Replacements in an antibody Fv against a peptidylprolyl isomerase

The target, a peptidylprolyl isomerase: MSLQIEVTQKGNGDREAKAGDNVSVHYRGALASNGEKFDASHDRSKPLAFKLGAGQAIQGWDQGISGMVVGEKRKLTIPPSLGYGNQKVGPIPAGSILGTNQTVIPV

The starting Fv: VH: QVQLKESGPGLVAPSQSLSITCTVSGFSLTSYYVHWVRQPPGKGLEWLGVIYSGGGTDYNSALMSRLSINRDNSKSQVFLKLNSLQTDDTAIYYCARMDKLFTASEGYWGQGTLVTVSA VL: DIQMTQSPASLSASVGETVTITCRASENVMFLLAWYQHKQGKSPQLLVYNISILAEGVPSRFSGSGSGTQFSLKINSLQPEDFGSYYCQHGYRSPYTFGGGTKLEIK

A model of the two together, with the target as the first chain:
Amino acid sequence: MSLQIEVTQKGNGDREAKAGDNVSVHYRGALASNGEKFDASHDRSKPLAFKLGAGQAIQGWDQGISGMVVGEKRKLTIPPSLGYGNQKVGPIPAGSILGTNQTVIPV
Amino acid sequence: QVQLKESGPGLVAPSQSLSITCTVSGFSLTSYYVHWVRQPPGKGLEWLGVIYSGGGTDYNSALMSRLSINRDNSKSQVFLKLNSLQTDDTAIYYCARMDKLFTASEGYWGQGTLVTVSA
Amino acid sequence: DIQMTQSPASLSASVGETVTITCRASENVMFLLAWYQHKQGKSPQLLVYNISILAEGVPSRFSGSGSGTQFSLKINSLQPEDFGSYYCQHGYRSPYTFGGGTKLEIK
Repeated sequence: MSLQIEVTQKGNGDREAKAGDNVSVHYRGALASNGEKFDASHDRSKPLAFKLGAGQAIQGWDQGISGMVVGEKRKLTIPPSLGYGNQKVGPIPAGSILGTNQTVIPV
Repeated sequence: QVQLKESGPGLVAPSQSLSITCTVSGFSLTSYYVHWVRQPPGKGLEWLGVIYSGGGTDYNSALMSRLSINRDNSKSQVFLKLNSLQTDDTAIYYCARMDKLFTASEGYWGQGTLVTVSA
Repeated sequence: DIQMTQSPASLSASVGETVTITCRASENVMFLLAWYQHKQGKSPQLLVYNISILAEGVPSRFSGSGSGTQFSLKINSLQPEDFGSYYCQHGYRSPYTFGGGTKLEIK
């Protein structure tokens, strides 16, 4: 299966996130198989900031966040090859398909 | 304010069990992971285990036959139990809020509690 | 288990110098690499997570870099408060082992 990208809310403005940009996101991550949450930035009341395309996050994020504008929300369905592969990482079982929802916010 | 505090027995004899309580405040155990880490005298940090926000656990493979982590969410407490103590289990024991996947930027640790295993 | 090998084990430097501490993982740990500072009599403190993202409140003279199996922590323009021990830790696969540590001392 390939990365699936669904825009769930239109963003504001015209500047798209691209590789090399520092981006700031609020997100929720869950297992696609059962909907069980494994992480959320809102639980910490703090967005995650990282450099897009720099391997500071899973490949599904580097690919799936590319092109987002501020305020846009996307749901990503991330195959294991673009996530954590066949390796259990924390509470995430080996071979998991990940469902993530994120929005880009102003830095 | 986010705080974690360990409470342990201080001195314990070999072959007995160690119980340490981590009492947390300022956050919900169902929203964060709590890790246990120890430091033996003159040595580095040793990861012991974690309880995830959903209640699942993972343990240091060298200790997993003797180690368990449990919690009581309503009391905001996490419990470490280490059975069949040996003298090399002497260490400062820490509980910490350290999210490995998407770590909290502040990283919160308890002050640590010394446990000495001696006859 | 993934072994984390830090070097050097100890390092002497003067205030104002720049130092680099390295960490080598026995397996690819992706981006799941953090650095901690541990001063005697205190609890450890998170400095860097996801290879290069500074934790809240950490001065910009700290920086992390690397990928996969090789990682570095760089401290520019050392200050008196920077002396102490430093540990890397991976978060890829349980057990989430620490490196052996690097003791940074005043020359």

The target site has an aromatic and aliphatic patch (Y27, F38, I58, W61, Y84), charged residues (D39, D43, R44, K46), a strand spanning L48 to F50, and loops around Q56 and from Q87 to I92. Binder residues are marked HC (heavy chain) or LC (light chain), and unmarked residues are the target's. Numbering is sequential along each chain. All structures and binding effects here are computed, not measured. The reference is the best design so far, initially the starting Fv.

1. HC S31 touches D43, HC Y33 touches P91 and hydrogen-bonds to the F38 backbone, HC Y52 covers G90 and P91, and LC Y92 meets Q87 and V89. With HC S31→N, HC Y33→R, HC Y52→P and LC Y92→R, would you expect a stronger or weaker binder? Far weaker, by prediction. No reliable pose emerges, though losing three tyrosines that contact one loop is a plausible cause.

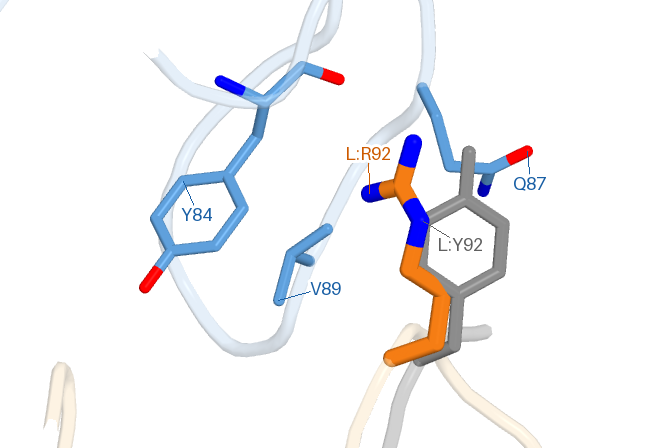
LC Y92→R is laid onto the earlier pose near Y84, Q87 and V89, with the old side chain gray, the new orange and the target blue. Throughout, dashed lines are the polar contacts of just the one model drawn; the text goes by what most predictions agree on, which may be fewer bonds.

2. LC F31 lies against Q56, A57, I58 and Y84, while HC Y52, LC Y92 and LC R93 line the Q87 to I92 loop. Would HC Y52→V, LC F31→S, LC Y92→F and LC R93→Q help or hurt the predicted interaction? Hurt, badly. The mutant cannot be placed with confidence, perhaps because two contacting rings give way to small side chains.

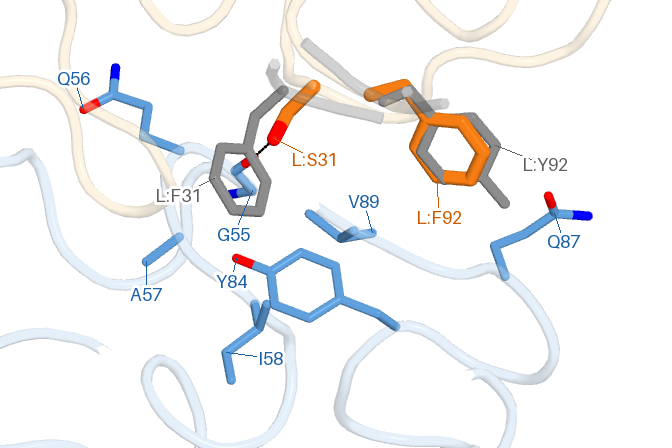
LC F31→S and LC Y92→F are shown with Q56, I58, Y84 and V89.

3. HC F102 nestles among Y27, F38, D39 and W61, framework residue LC Y49 touches L48, and LC F31 and LC Y92 contact the two loops. Do HC F102→E, LC F31→L, LC Y49→I and LC Y92→T bring stronger binding than the reference? No, predicted binding weakens greatly. The pose is uncertain, but a carboxylate would probably suit that aromatic patch poorly.

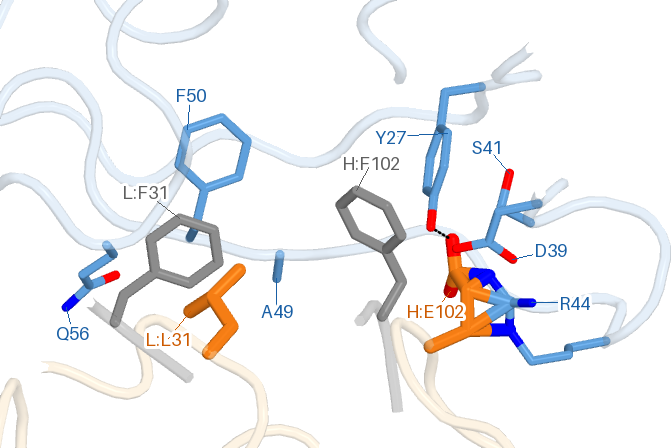
HC F102→E and LC F31→L are shown with Y27, D39, R44 and Q56.

4. HC S31 rests on D43, and HC A104 grazes R44. Does the mutant with HC S31→D and HC A104→K bind more tightly? No, computed binding is essentially unchanged, and the reference stays. HC D31 forms a salt bridge with K37 but sits near the negative D43, so attraction and repulsion may cancel. HC K104 finds no lasting partner.

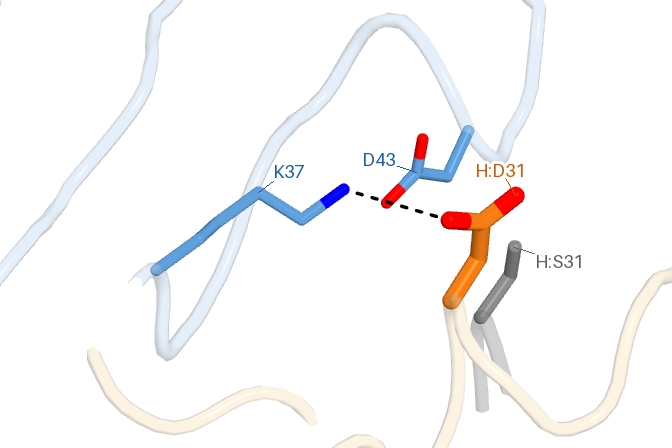
HC S31→D is shown with K37 and D43.

5. HC T103 only brushes R44, while LC F31 spans Q56, A57, I58 and Y84. Any binding penalty from HC T103→D and LC F31→L? None; the prediction is a bonus, and this mutant becomes the reference. HC D103 contacts L48 and forms a salt bridge with R44. LC L31 meets L48 and makes a backbone hydrogen bond with Q56, while LC M30 spreads onto Q56, A57 and I58. LC N50 and LC S52 lose their bonds to Q56. The new charge pair may outweigh those losses, although neither replacement is tested alone.

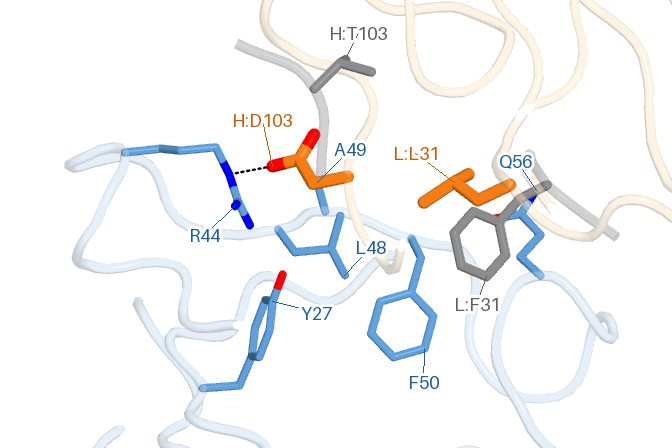
LC F31→L and HC T103→D are shown with R44, L48 and Q56, the old binder laid onto the new pose.

6. HC Y52 covers G90 and P91, LC L31 contacts L48 and Q56, and LC N50 skims L48. Would HC Y52→W, LC L31→R and LC N50→D make a stronger or weaker binder? Much weaker, as modelled. Without a dependable pose, extra bulk at the loop and new charges near the nonpolar L48 are only possible explanations.

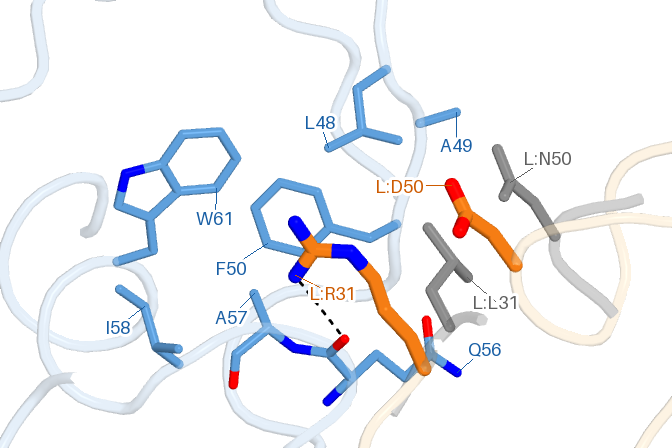
LC L31→R and LC N50→D are shown with L48, F50 and Q56.

7. HC Y52 sits on G90 and P91, HC D99 has no stable contact, and LC M30 touches Q56, A57, I58 and Y84. Would HC Y52→F, HC D99→Y and LC M30→I help or hurt? Hurt greatly, the prediction says. HC F52 loses P91, LC I30 loses Q56, and HC Y99 stays unengaged. Other contacts shift both ways. Poorer loop coverage may contribute, but the contacts hardly explain so large a drop.

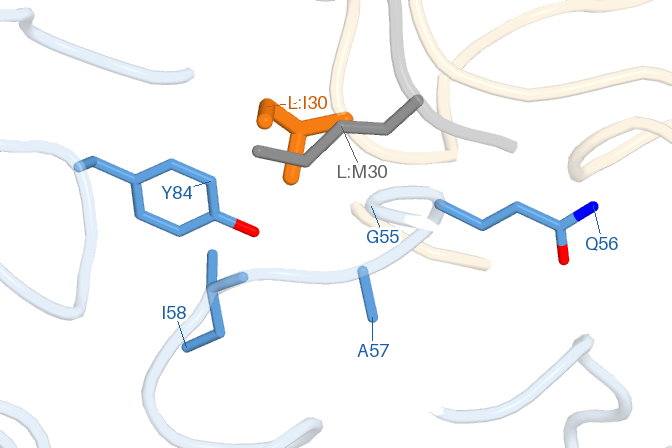
LC M30→I is shown with Q56, A57, I58 and Y84.

8. HC Y33 touches P91, HC D58 pairs with K88, HC S105 grazes R44 and K46, and LC Y92 now leans on Y84. Do HC Y33→I, HC D58→E, HC S105→G and LC Y92→K strengthen binding? No, predicted binding weakens sharply. No trustworthy pose results, and the loss of two contacting tyrosines is one possible reason.

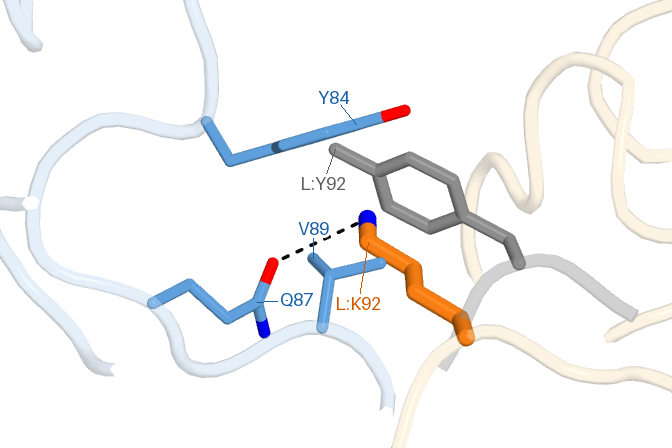
LC Y92→K is shown with Y84, Q87 and V89.

9. HC Y32 hydrogen-bonds to the D43 backbone. In CDR-H3, HC K100 has no steady partner and HC L101 touches F38, V89, P91 and I92. Does the mutant with HC Y32→T, HC K100→G and HC L101→P bind more tightly? Yes, it is predicted to, and it becomes the reference. HC P101 contacts F38, D39 and I92, and its backbone hydrogen-bonds to Y84. HC T32 is disengaged, HC G100 skims D39 and R44, and HC F102 trades D39 for I58 and W61. Flexible glycine beside rigid proline may reshape the loop to fit the nonpolar patch.

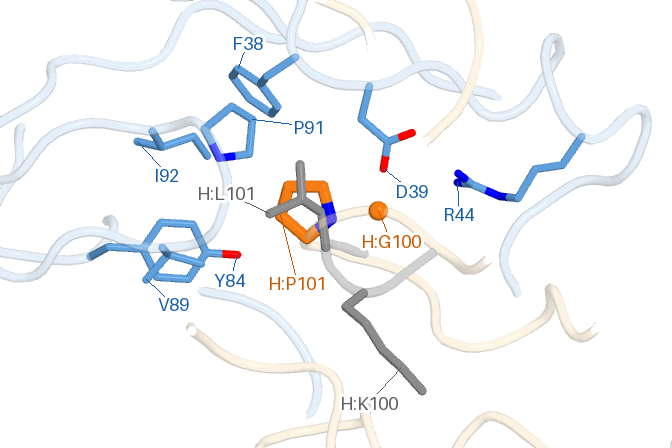
HC L101→P and HC K100→G are shown with F38, D39, R44, Y84 and I92.

10. HC F102 contacts Y27, F38, I58, W61, Y84 and T100. LC L31 holds Q56, LC S52 has no steady contact, and LC Y96 bonds to the G90 backbone. Any penalty from HC F102→M, LC L31→F, LC S52→A and LC Y96→L? None; computed binding improves, and all four carry forward. HC M102 keeps every partner except T100, and LC F31 again spans Q56, A57, I58 and Y84. LC A52 grazes Q56, LC L96 loses touch, and HC D103 gains Y27 and a backbone bond to R44. Pliable methionine and the restored ring may fit better together, but their shares cannot be separated.

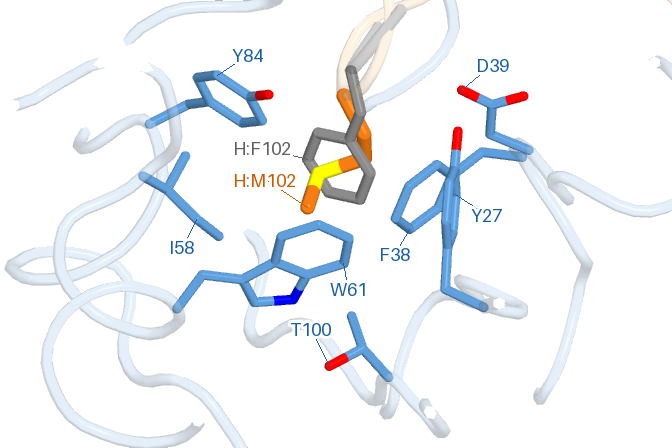
HC F102→M is shown with Y27, F38, I58, W61 and Y84.

11. HC D103 and HC E106 both form salt bridges with R44, and LC F31 reaches from Q56 to Y84. Would you call the mutant with HC D103→T, HC E106→L and LC F31→H stronger or weaker? Neither; it is predicted to be comparable, and the reference stays. Both bridges vanish and LC H31 misses Y84, but HC D99 now pairs with R44. That substitute acid may cushion the loss.

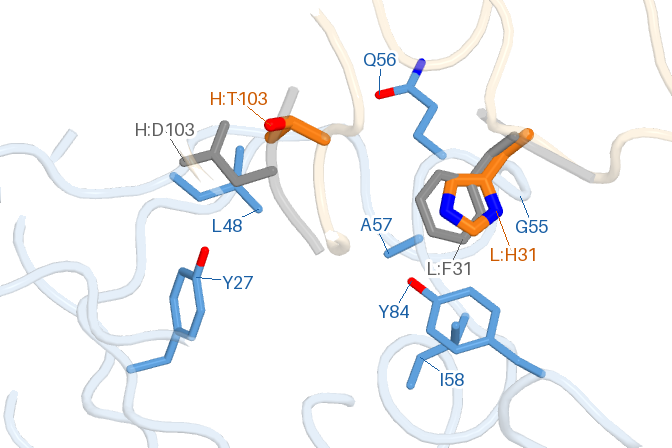
LC F31→H and HC D103→T are shown with Y27, L48, Q56 and Y84.

12. HC S31 touches D43, HC P101 contacts F38, D39, Y84 and I92, HC E106 pairs with R44, and LC A52 brushes Q56. Would HC S31→K, HC P101→E, HC E106→W and LC A52→S help or hurt? Hurt, by prediction. HC K31 still touches D43, HC E101 makes backbone bonds to D39 and Y84, and LC S52 bonds to Q56. However, HC E101 misses F38 and HC W106 leaves R44. The added hydrogen bonds apparently cannot repay the lost packing and charge pairing.

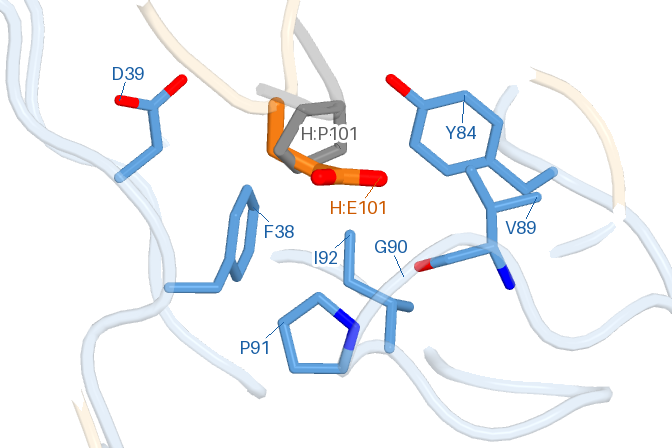
HC P101→E is shown with F38, D39, Y84, V89 and I92.

13. HC Y33 bonds to the F38 backbone and rests on P91, HC S31 meets D43, and LC A52 skims Q56. Do HC S31→K, HC Y33→L and LC A52→H bring stronger binding? No, modelled binding is far weaker. HC K31 keeps D43 and LC H52 settles against Q56, but HC L33 makes no lasting contact. Leucine has neither tyrosine's ring nor its hydroxyl, which probably contributes.

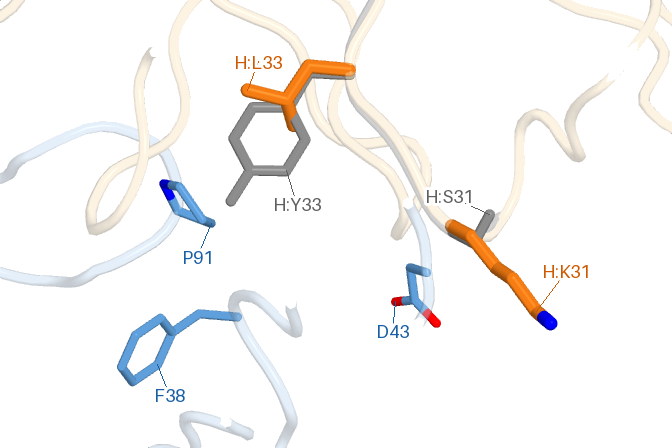
HC S31→K and HC Y33→L are shown with F38, D43 and P91.

14. LC N50 hydrogen-bonds to the Q56 backbone, and LC I53 touches F50 and Q56. Does the mutant with LC N50→T and LC I53→F bind more tightly? No; binding is expected to be weaker. LC F53 adds A49 and K51, but LC T50 touches Q56 without the bond. HC M102 also loses Y84, and HC D103 its backbone bond to R44. Wider contact along the strand seems not to offset these losses.

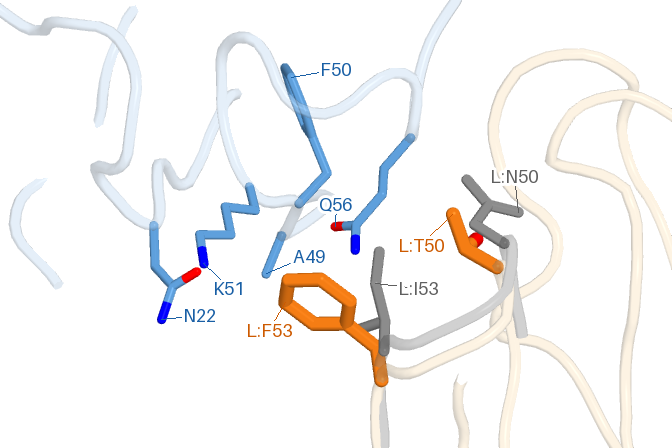
LC I53→F and LC N50→T are shown with A49, F50, K51 and Q56.

15. HC G100 lightly touches D39 and R44, and LC Y92 covers Q87 and V89. Any binding penalty from HC G100→D and LC Y92→L? Yes, a large predicted penalty. HC D100 pairs with R44 but presses against the like-charged D39, LC L92 loses V89, and HC D103 loses Y27 and its backbone bond to R44. Repulsion and reduced loop coverage could both matter.

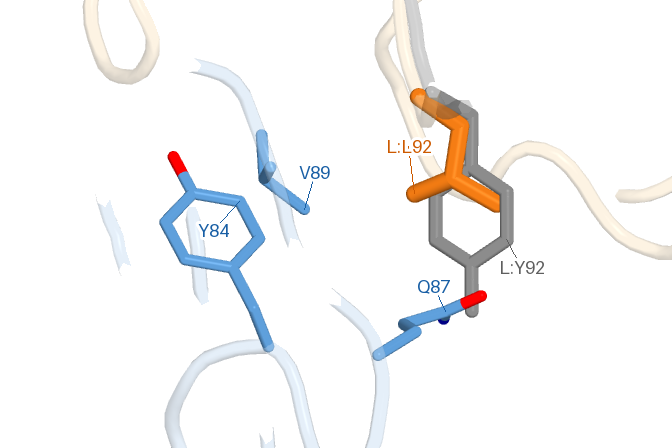
LC Y92→L is shown with Y84, Q87 and V89.

The best design is mutant 10, predicted to bind far better than the start: VH: QVQLKESGPGLVAPSQSLSITCTVSGFSLTSTYVHWVRQPPGKGLEWLGVIYSGGGTDYNSALMSRLSINRDNSKSQVFLKLNSLQTDDTAIYYCARMDGPMDASEGYWGQGTLVTVSA VL: DIQMTQSPASLSASVGETVTITCRASENVMFLLAWYQHKQGKSPQLLVYNIAILAEGVPSRFSGSGSGTQFSLKINSLQPEDFGSYYCQHGYRSPLTFGGGTKLEIK

It carries HC Y32→T, HC K100→G, HC L101→P, HC F102→M, HC T103→D, LC S52→A and LC Y96→L.

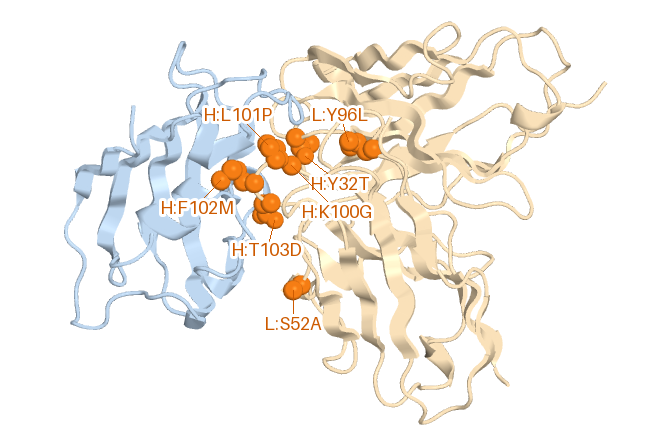
The final complex has the target pale blue, the binder pale orange and side chains that differ from the start as orange spheres.

What does this target want from a binder? The predictions favor a nonpolar CDR-H3 tip, with HC G100 and HC P101 leading to HC M102 among Y27, F38, I58, W61 and Y84. They favor acids beside R44, supplied by HC D103 and HC E106, although HC D99 may substitute. On the Q56 side, the favored design has a ring at LC F31, a hydrogen-bonding amide at LC N50 and an aliphatic side chain at LC I53.

They also favor keeping HC Y33, HC Y52 and LC Y92 along the Q87 to I92 loop, where HC D58 pairs with K88. Every mutant altering one of those tyrosines fares far worse, though always alongside other replacements. With the same caveat, the predictions argue against charge in the aromatic patch, acids next to D39, and trading close packing for extra polar contacts.